Student: What surface does the binder cover on this target, the chromosomal replication initiator DnaA domain-containing protein of Cereibacter sphaeroides?

The target sequence: MSPDLPILSEPGASLDPEAVITAMVARTGFGRETLLSRDGSYAEIVWARHELTWLLREYARISLSKLGHLMGGRDGKTILNSLRRVTQRAAADTGYREQLWSLAAFVVAHAREGQPARSRDVVILMLRAVLASELLTDAEAREAARSILGDSDG

The starting binder, a 76-residue minibinder: SEELRELKRRLDELHREVNEAAREGYISEGDYSALWILILMLKFQYNAGISSLEELRRMKKLVSIIERVVERRKRQ

Tutor: It covers several helices and neighbouring loops, with both hydrophobic and charged side chains. Every structure and outcome here is computed, not measured. The starting design has no reliable placement, and serves as the first running best.

Student: Would the variant with the swaps A34N, F44Y, R58N and K61R bind better or worse?

Tutor: Better, by prediction, so it becomes the running best. The binder now settles into place. On its second helix, N34 meets target A129 and A132, and Y44 meets V122. On its third, N58 rests against target S147, while R61 forms salt bridges with E143 and D153. No single swap can take the credit.

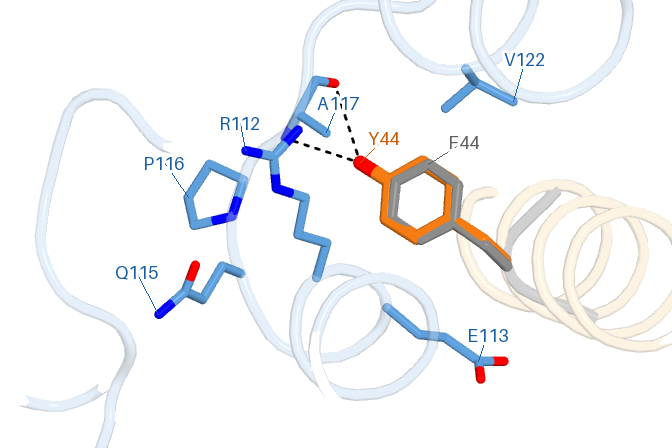
F44Y near target A117 and V122, with the old side chain gray, the new one orange and target residues blue. Each close-up shows one of several predicted models, with close polar atoms joined by dashes; a bond that most other predictions lack is treated as absent in the text.

Student: Do D31Q, M41V, Y44D and L62I push affinity up or down?

Tutor: Down, the predictions say, and the placement becomes uncertain. Binder M41 and Y44 cover target V122 in the running best, and L62 lies against A144 and I148. Aspartate at 44 plausibly suits that greasy surface poorly, though D31's hydrogen bond to the target E134 backbone is also at stake.

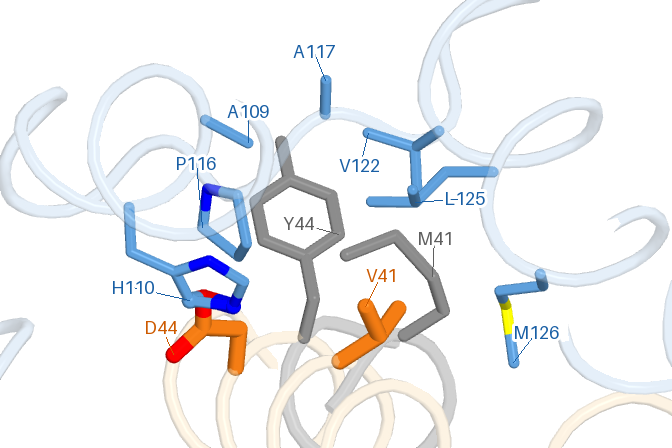
Y44D and M41V near target V122, L125 and M126.

Student: Is the target bound less tightly after E29K, D31E and M41G?

Tutor: No, more tightly in the model, and all three carry forward. The contacts don't explain it. Binder K29 has no steady partner, E31 stays against target L135 but lacks aspartate's backbone hydrogen bond, and G41 only grazes V122 and M126, which methionine covered.

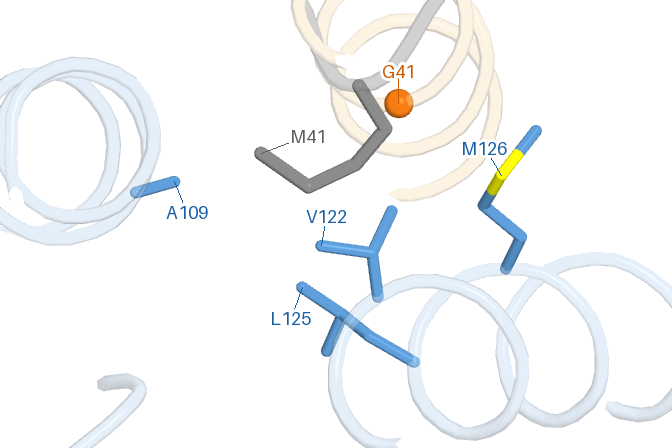
M41G beside target V122 and M126.

Student: Is the Y32L, Q45D, E54D variant a poorer binder than the running best?

Tutor: Yes, it is predicted to be poorer. Binder position 32 has no steady partner either way, while 45 and 54 lose faint contacts with target M126 and G150. The binder shifts and its N34 leaves target A132, which may matter more.

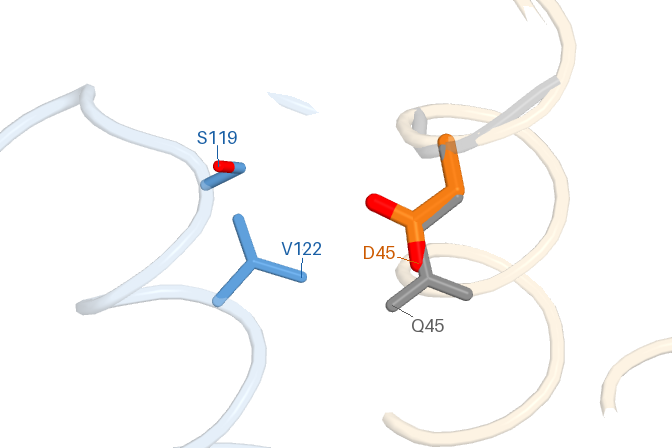
Q45D with target S119 and V122.

Student: Do I27V, V69A and R72Y favour or disfavour binding?

Tutor: They disfavour it, as modelled. Binder V27, in a loop, still reaches target L135, but the small A69 hardly reaches L135 and L136, where valine fitted. Y72 loses arginine's salt bridge to target E140 and hydrogen bond to the L135 backbone. The binder shifts, probably less well anchored at this loop.

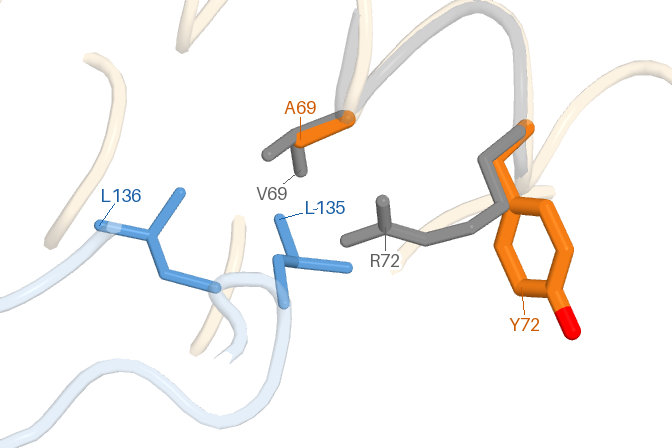
V69A and R72Y beside target L135 and L136.

Student: Would L38K and N58F tighten or loosen the grip?

Tutor: Loosen it greatly, by prediction, leaving no dependable placement. Binder L38 nestles among target M126, A129 and V130, where burying a lysine's charge should be costly. Phenylalanine may also be too bulky for N58's place against target S147.

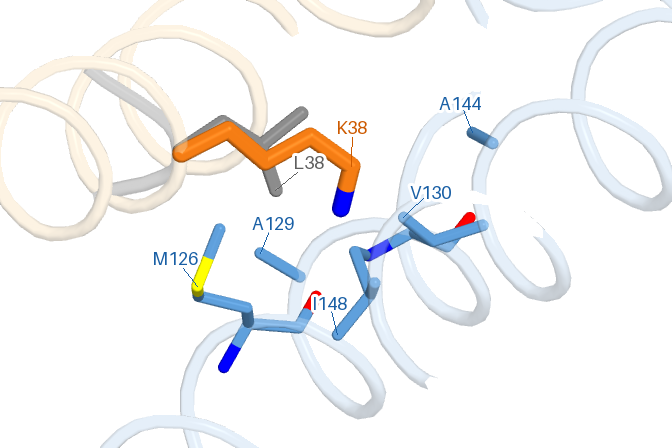
L38K overlaid on the earlier pose, among target M126, A129 and V130.

Student: Would the W36Y, R73A variant bind better or worse?

Tutor: Better, as computed, making it the running best. Binder W36 only brushed target A105, whereas Y36 lies against F106, A109 and H110 and hydrogen-bonds to E113. A ring with a polar tip seems suited to that mixed surface. Binder A73 gives up a faint touch on target L135. The binder also shifts, and its E31 gains hydrogen bonds to target S133 and the E134 backbone.

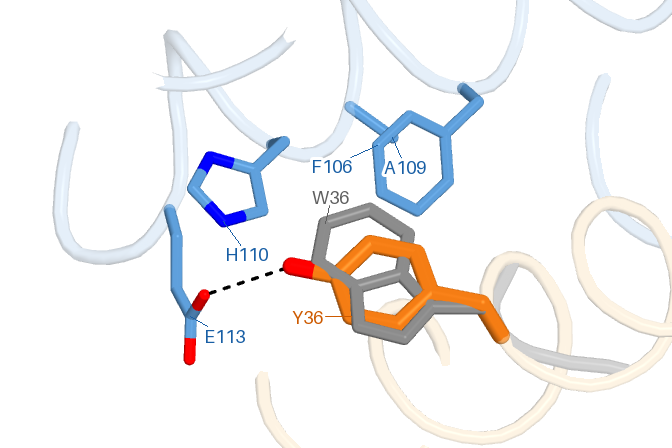
W36Y with target F106, A109, H110 and E113.

Student: Is affinity pushed up or down by E31D, Y32A, Y36W and I65K?

Tutor: Sharply down, in the prediction. The shorter binder D31 loses target S133, A32 loses F106, and W36 trades tyrosine's contacts for a graze of R27. Binder K65 keeps target E140 and E143 but loses A144. With both helices losing contacts, the blame can't be assigned to one swap.

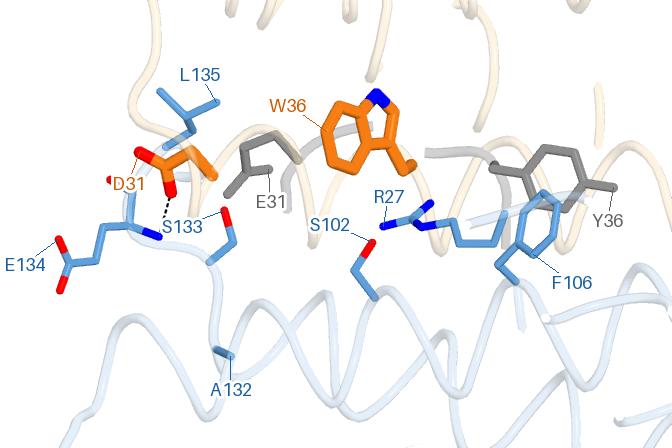
E31D and Y36W with target R27, F106, S133 and E134.

Student: Will the target be held less tightly after Y36H and N58K?

Tutor: Yes, less tightly, the model suggests. Binder K58 keeps target S147 and adds a backbone hydrogen bond to it, but the binder shifts and H36 finds no steady partner. Histidine's smaller ring probably can't span the surface from target F106 to E113.

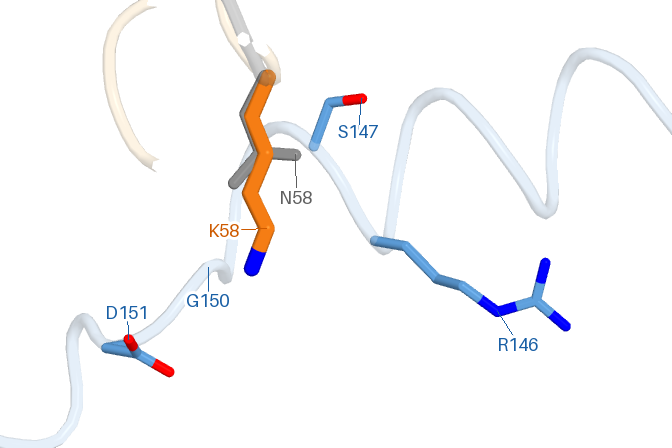
N58K near target S147 and D151.

Student: Is the I39V, R68E, V69K variant a poorer binder?

Tutor: No, it is predicted to be far better, and becomes the running best. Binder position 39 has no steady contact before or after. E68 gives up arginine's salt bridge and sits near the like-charged target E140, but K69 takes over that bridge while still touching L135. Lysine suits such a boundary, with a greasy stem and charged tip. Binder S28, E31 and S33 also gain hydrogen bonds, to target E134 and the L135 and S102 backbones respectively.

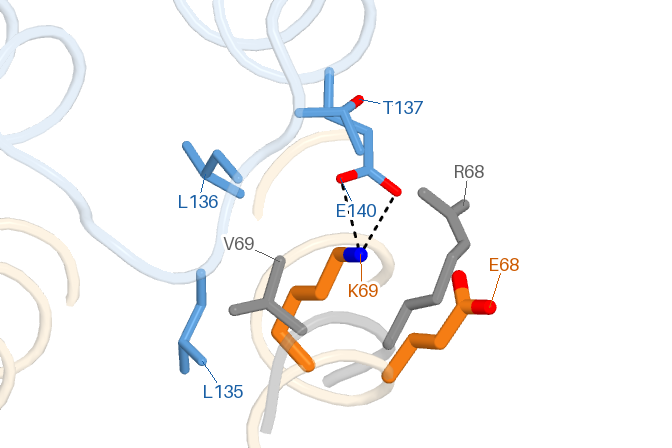
V69K and R68E near target L135 and E140.

Student: Is binding favoured or disfavoured by E31Y and I37Y?

Tutor: Strongly disfavoured in the model, with no trustworthy placement left. Binder E31 makes several hydrogen bonds along target S133 to L135, and I37 fits against A105, L125 and A129. Tyrosine could disrupt the first network or overfill the second site.

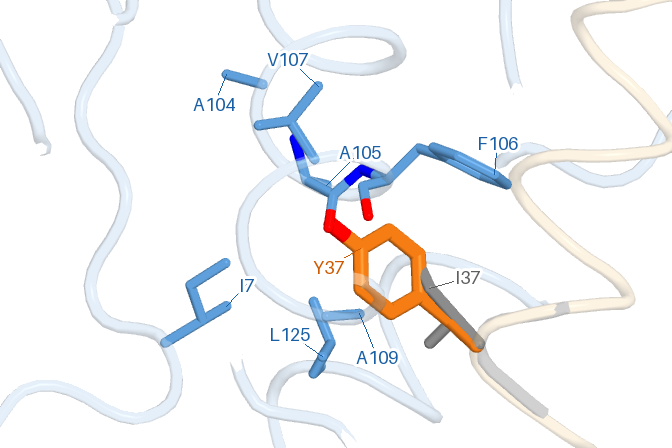
I37Y overlaid on the earlier pose, near target A105 and L125.

Student: Would the grip tighten or loosen with K60E, E68R and K69V?

Tutor: It is expected to loosen greatly. Binder position 60 has no steady partner either way. R68 regains the bridge to target E140 and V69 touches L135 and L136, but the binder shifts, and its S28, K29 and E31 each lose a hydrogen bond. Where the bridge comes from seems to matter.

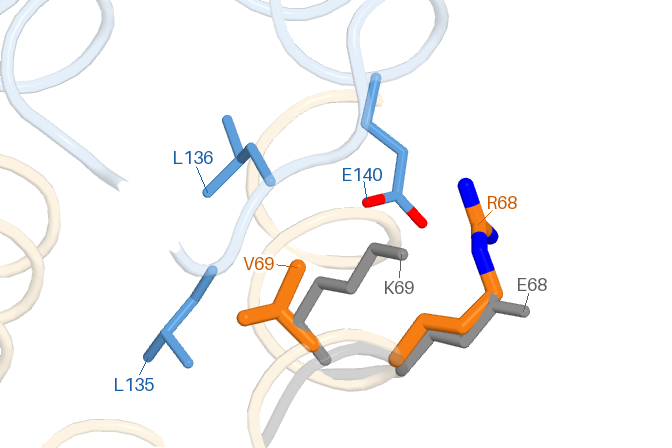
K69V and E68R with target L135, L136 and E140.

Student: Would the K29S, N34R variant bind better or worse?

Tutor: Far worse, by prediction, and its placement is unresolved. In the running best, binder K29 touches target T28 and makes a backbone hydrogen bond with R27. N34 tucks against target A129, A132 and S133, hydrogen-bonding to the A132 backbone. Arginine may be too long for so close a fit.

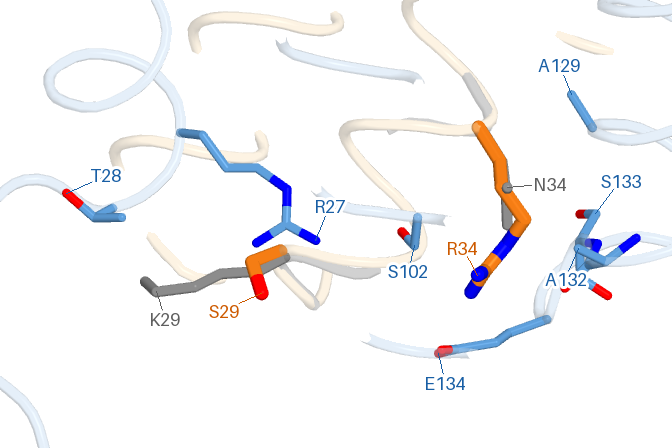
N34R and K29S overlaid on the earlier pose, near target R27, T28 and A132.

Student: Do A22G, E55Q and K69V move affinity up or down?

Tutor: Down, as computed. Binder positions 22 and 55 have no steady target contact. V69 adds target L136 but cannot bridge to E140, and binder S28 and E31 again each lose a hydrogen bond. That points to K69 as useful, although glycine could also weaken the binder's first helix.

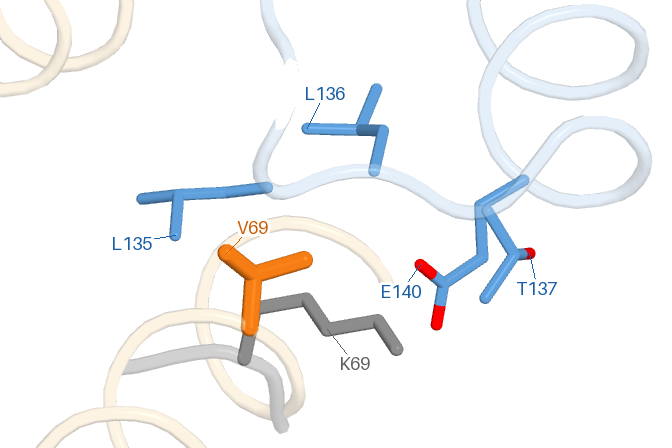
K69V beside target L135, L136 and E140.

Student: Is the target bound less tightly after K29S and I37K?

Tutor: Yes, much less tightly in the prediction, with no settled placement. Binder K37 would bring a charge to hydrophobic target A105, L125 and A129. But this is K29S's second appearance in such a variant, so losing lysine's contact with target T28 could contribute.

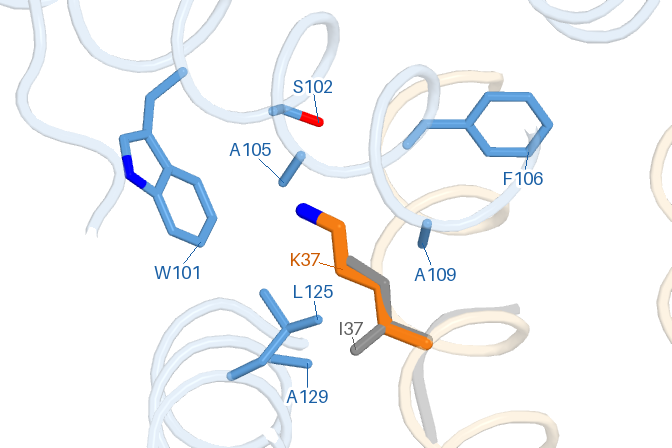
I37K overlaid on the earlier pose, near target A105, L125 and A129.

Student: Is the H15N, Y36L, L62F, A73F variant a poorer binder?

Tutor: Yes, far poorer, as modelled. Binder F62 adds target S147 and F73 reaches L135, but N15 loses a faint touch on E113, and L36 keeps none of tyrosine's contacts. The binder shifts, and its S28 and K29 lose hydrogen bonds. The added hydrophobic contact apparently can't compensate.

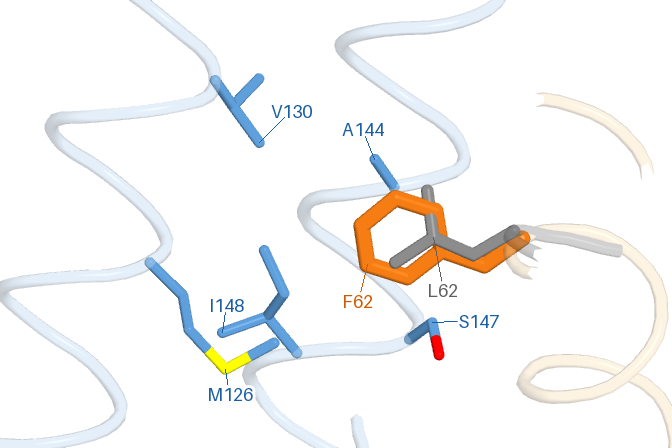
L62F near target A144, S147 and I148.

Student: Do R61L and L62V favour or disfavour binding?

Tutor: They strongly disfavour it, the predictions say. Binder L61 still touches target E143 but has no charge for a salt bridge, and the shorter V62 keeps A144 while losing I148. Both losses plausibly weaken the third helix's hold.

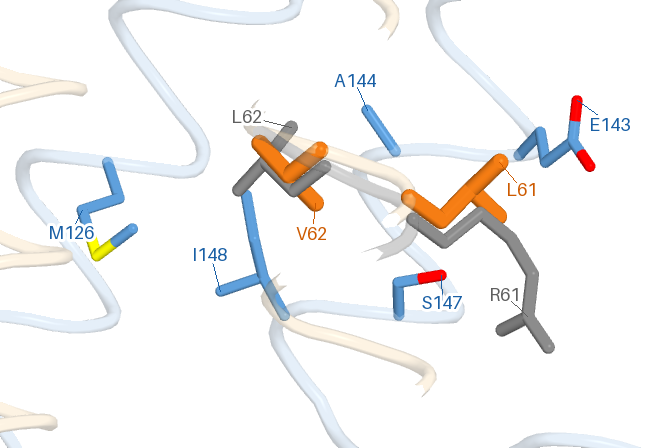
L62V and R61L with target E143, A144 and I148.

Student: Which design is best overall?

Tutor: The one carrying A34N, F44Y, R58N and K61R, then E29K, D31E and M41G, then W36Y and R73A, and finally I39V, R68E and V69K. It is predicted to bind far better than the start, with a confidently modelled interface.

Its sequence: SEELRELKRRLDELHREVNEAAREGYISKGEYSNLYILVLGLKYQYNAGISSLEELRNMKRLVSIIEEKVERAKRQ

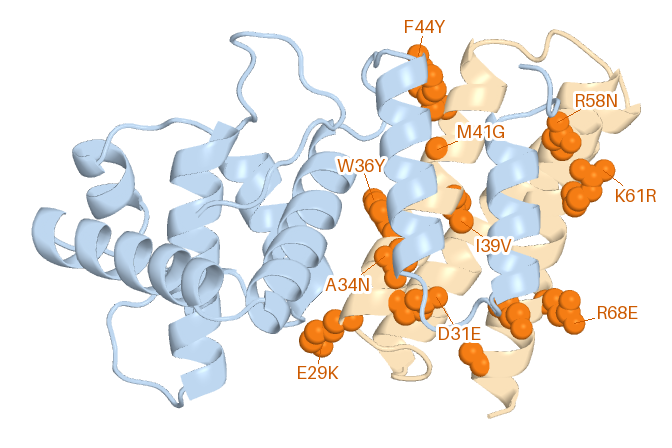
The final complex, with the target pale blue, the binder pale orange and side chains that differ from the start as orange spheres.

Student: What does this target want from a binder?

Tutor: The predictions favour a hydrophobic centre of moderate-sized side chains: binder I37 and L38 against target L125, M126, A129 and V130, and L62 against A144 and I148. They favour tyrosine at binder 36, spanning target F106 to E113, and at 44, over V122. Around these, binder S28, E31 and a compact N34 hydrogen-bond to the target's A132 to L135 stretch, K29 meets R27 and T28, and the positive R61 and K69 pair with E143 and E140.

Since the swaps come in groups, the warnings are inferences. The predictions argue against charge at binder 37, 38 or 44, bulk at 34 or 37, shortening 29 or 62, replacing Y36, and removing the positive charge at 61 or 69.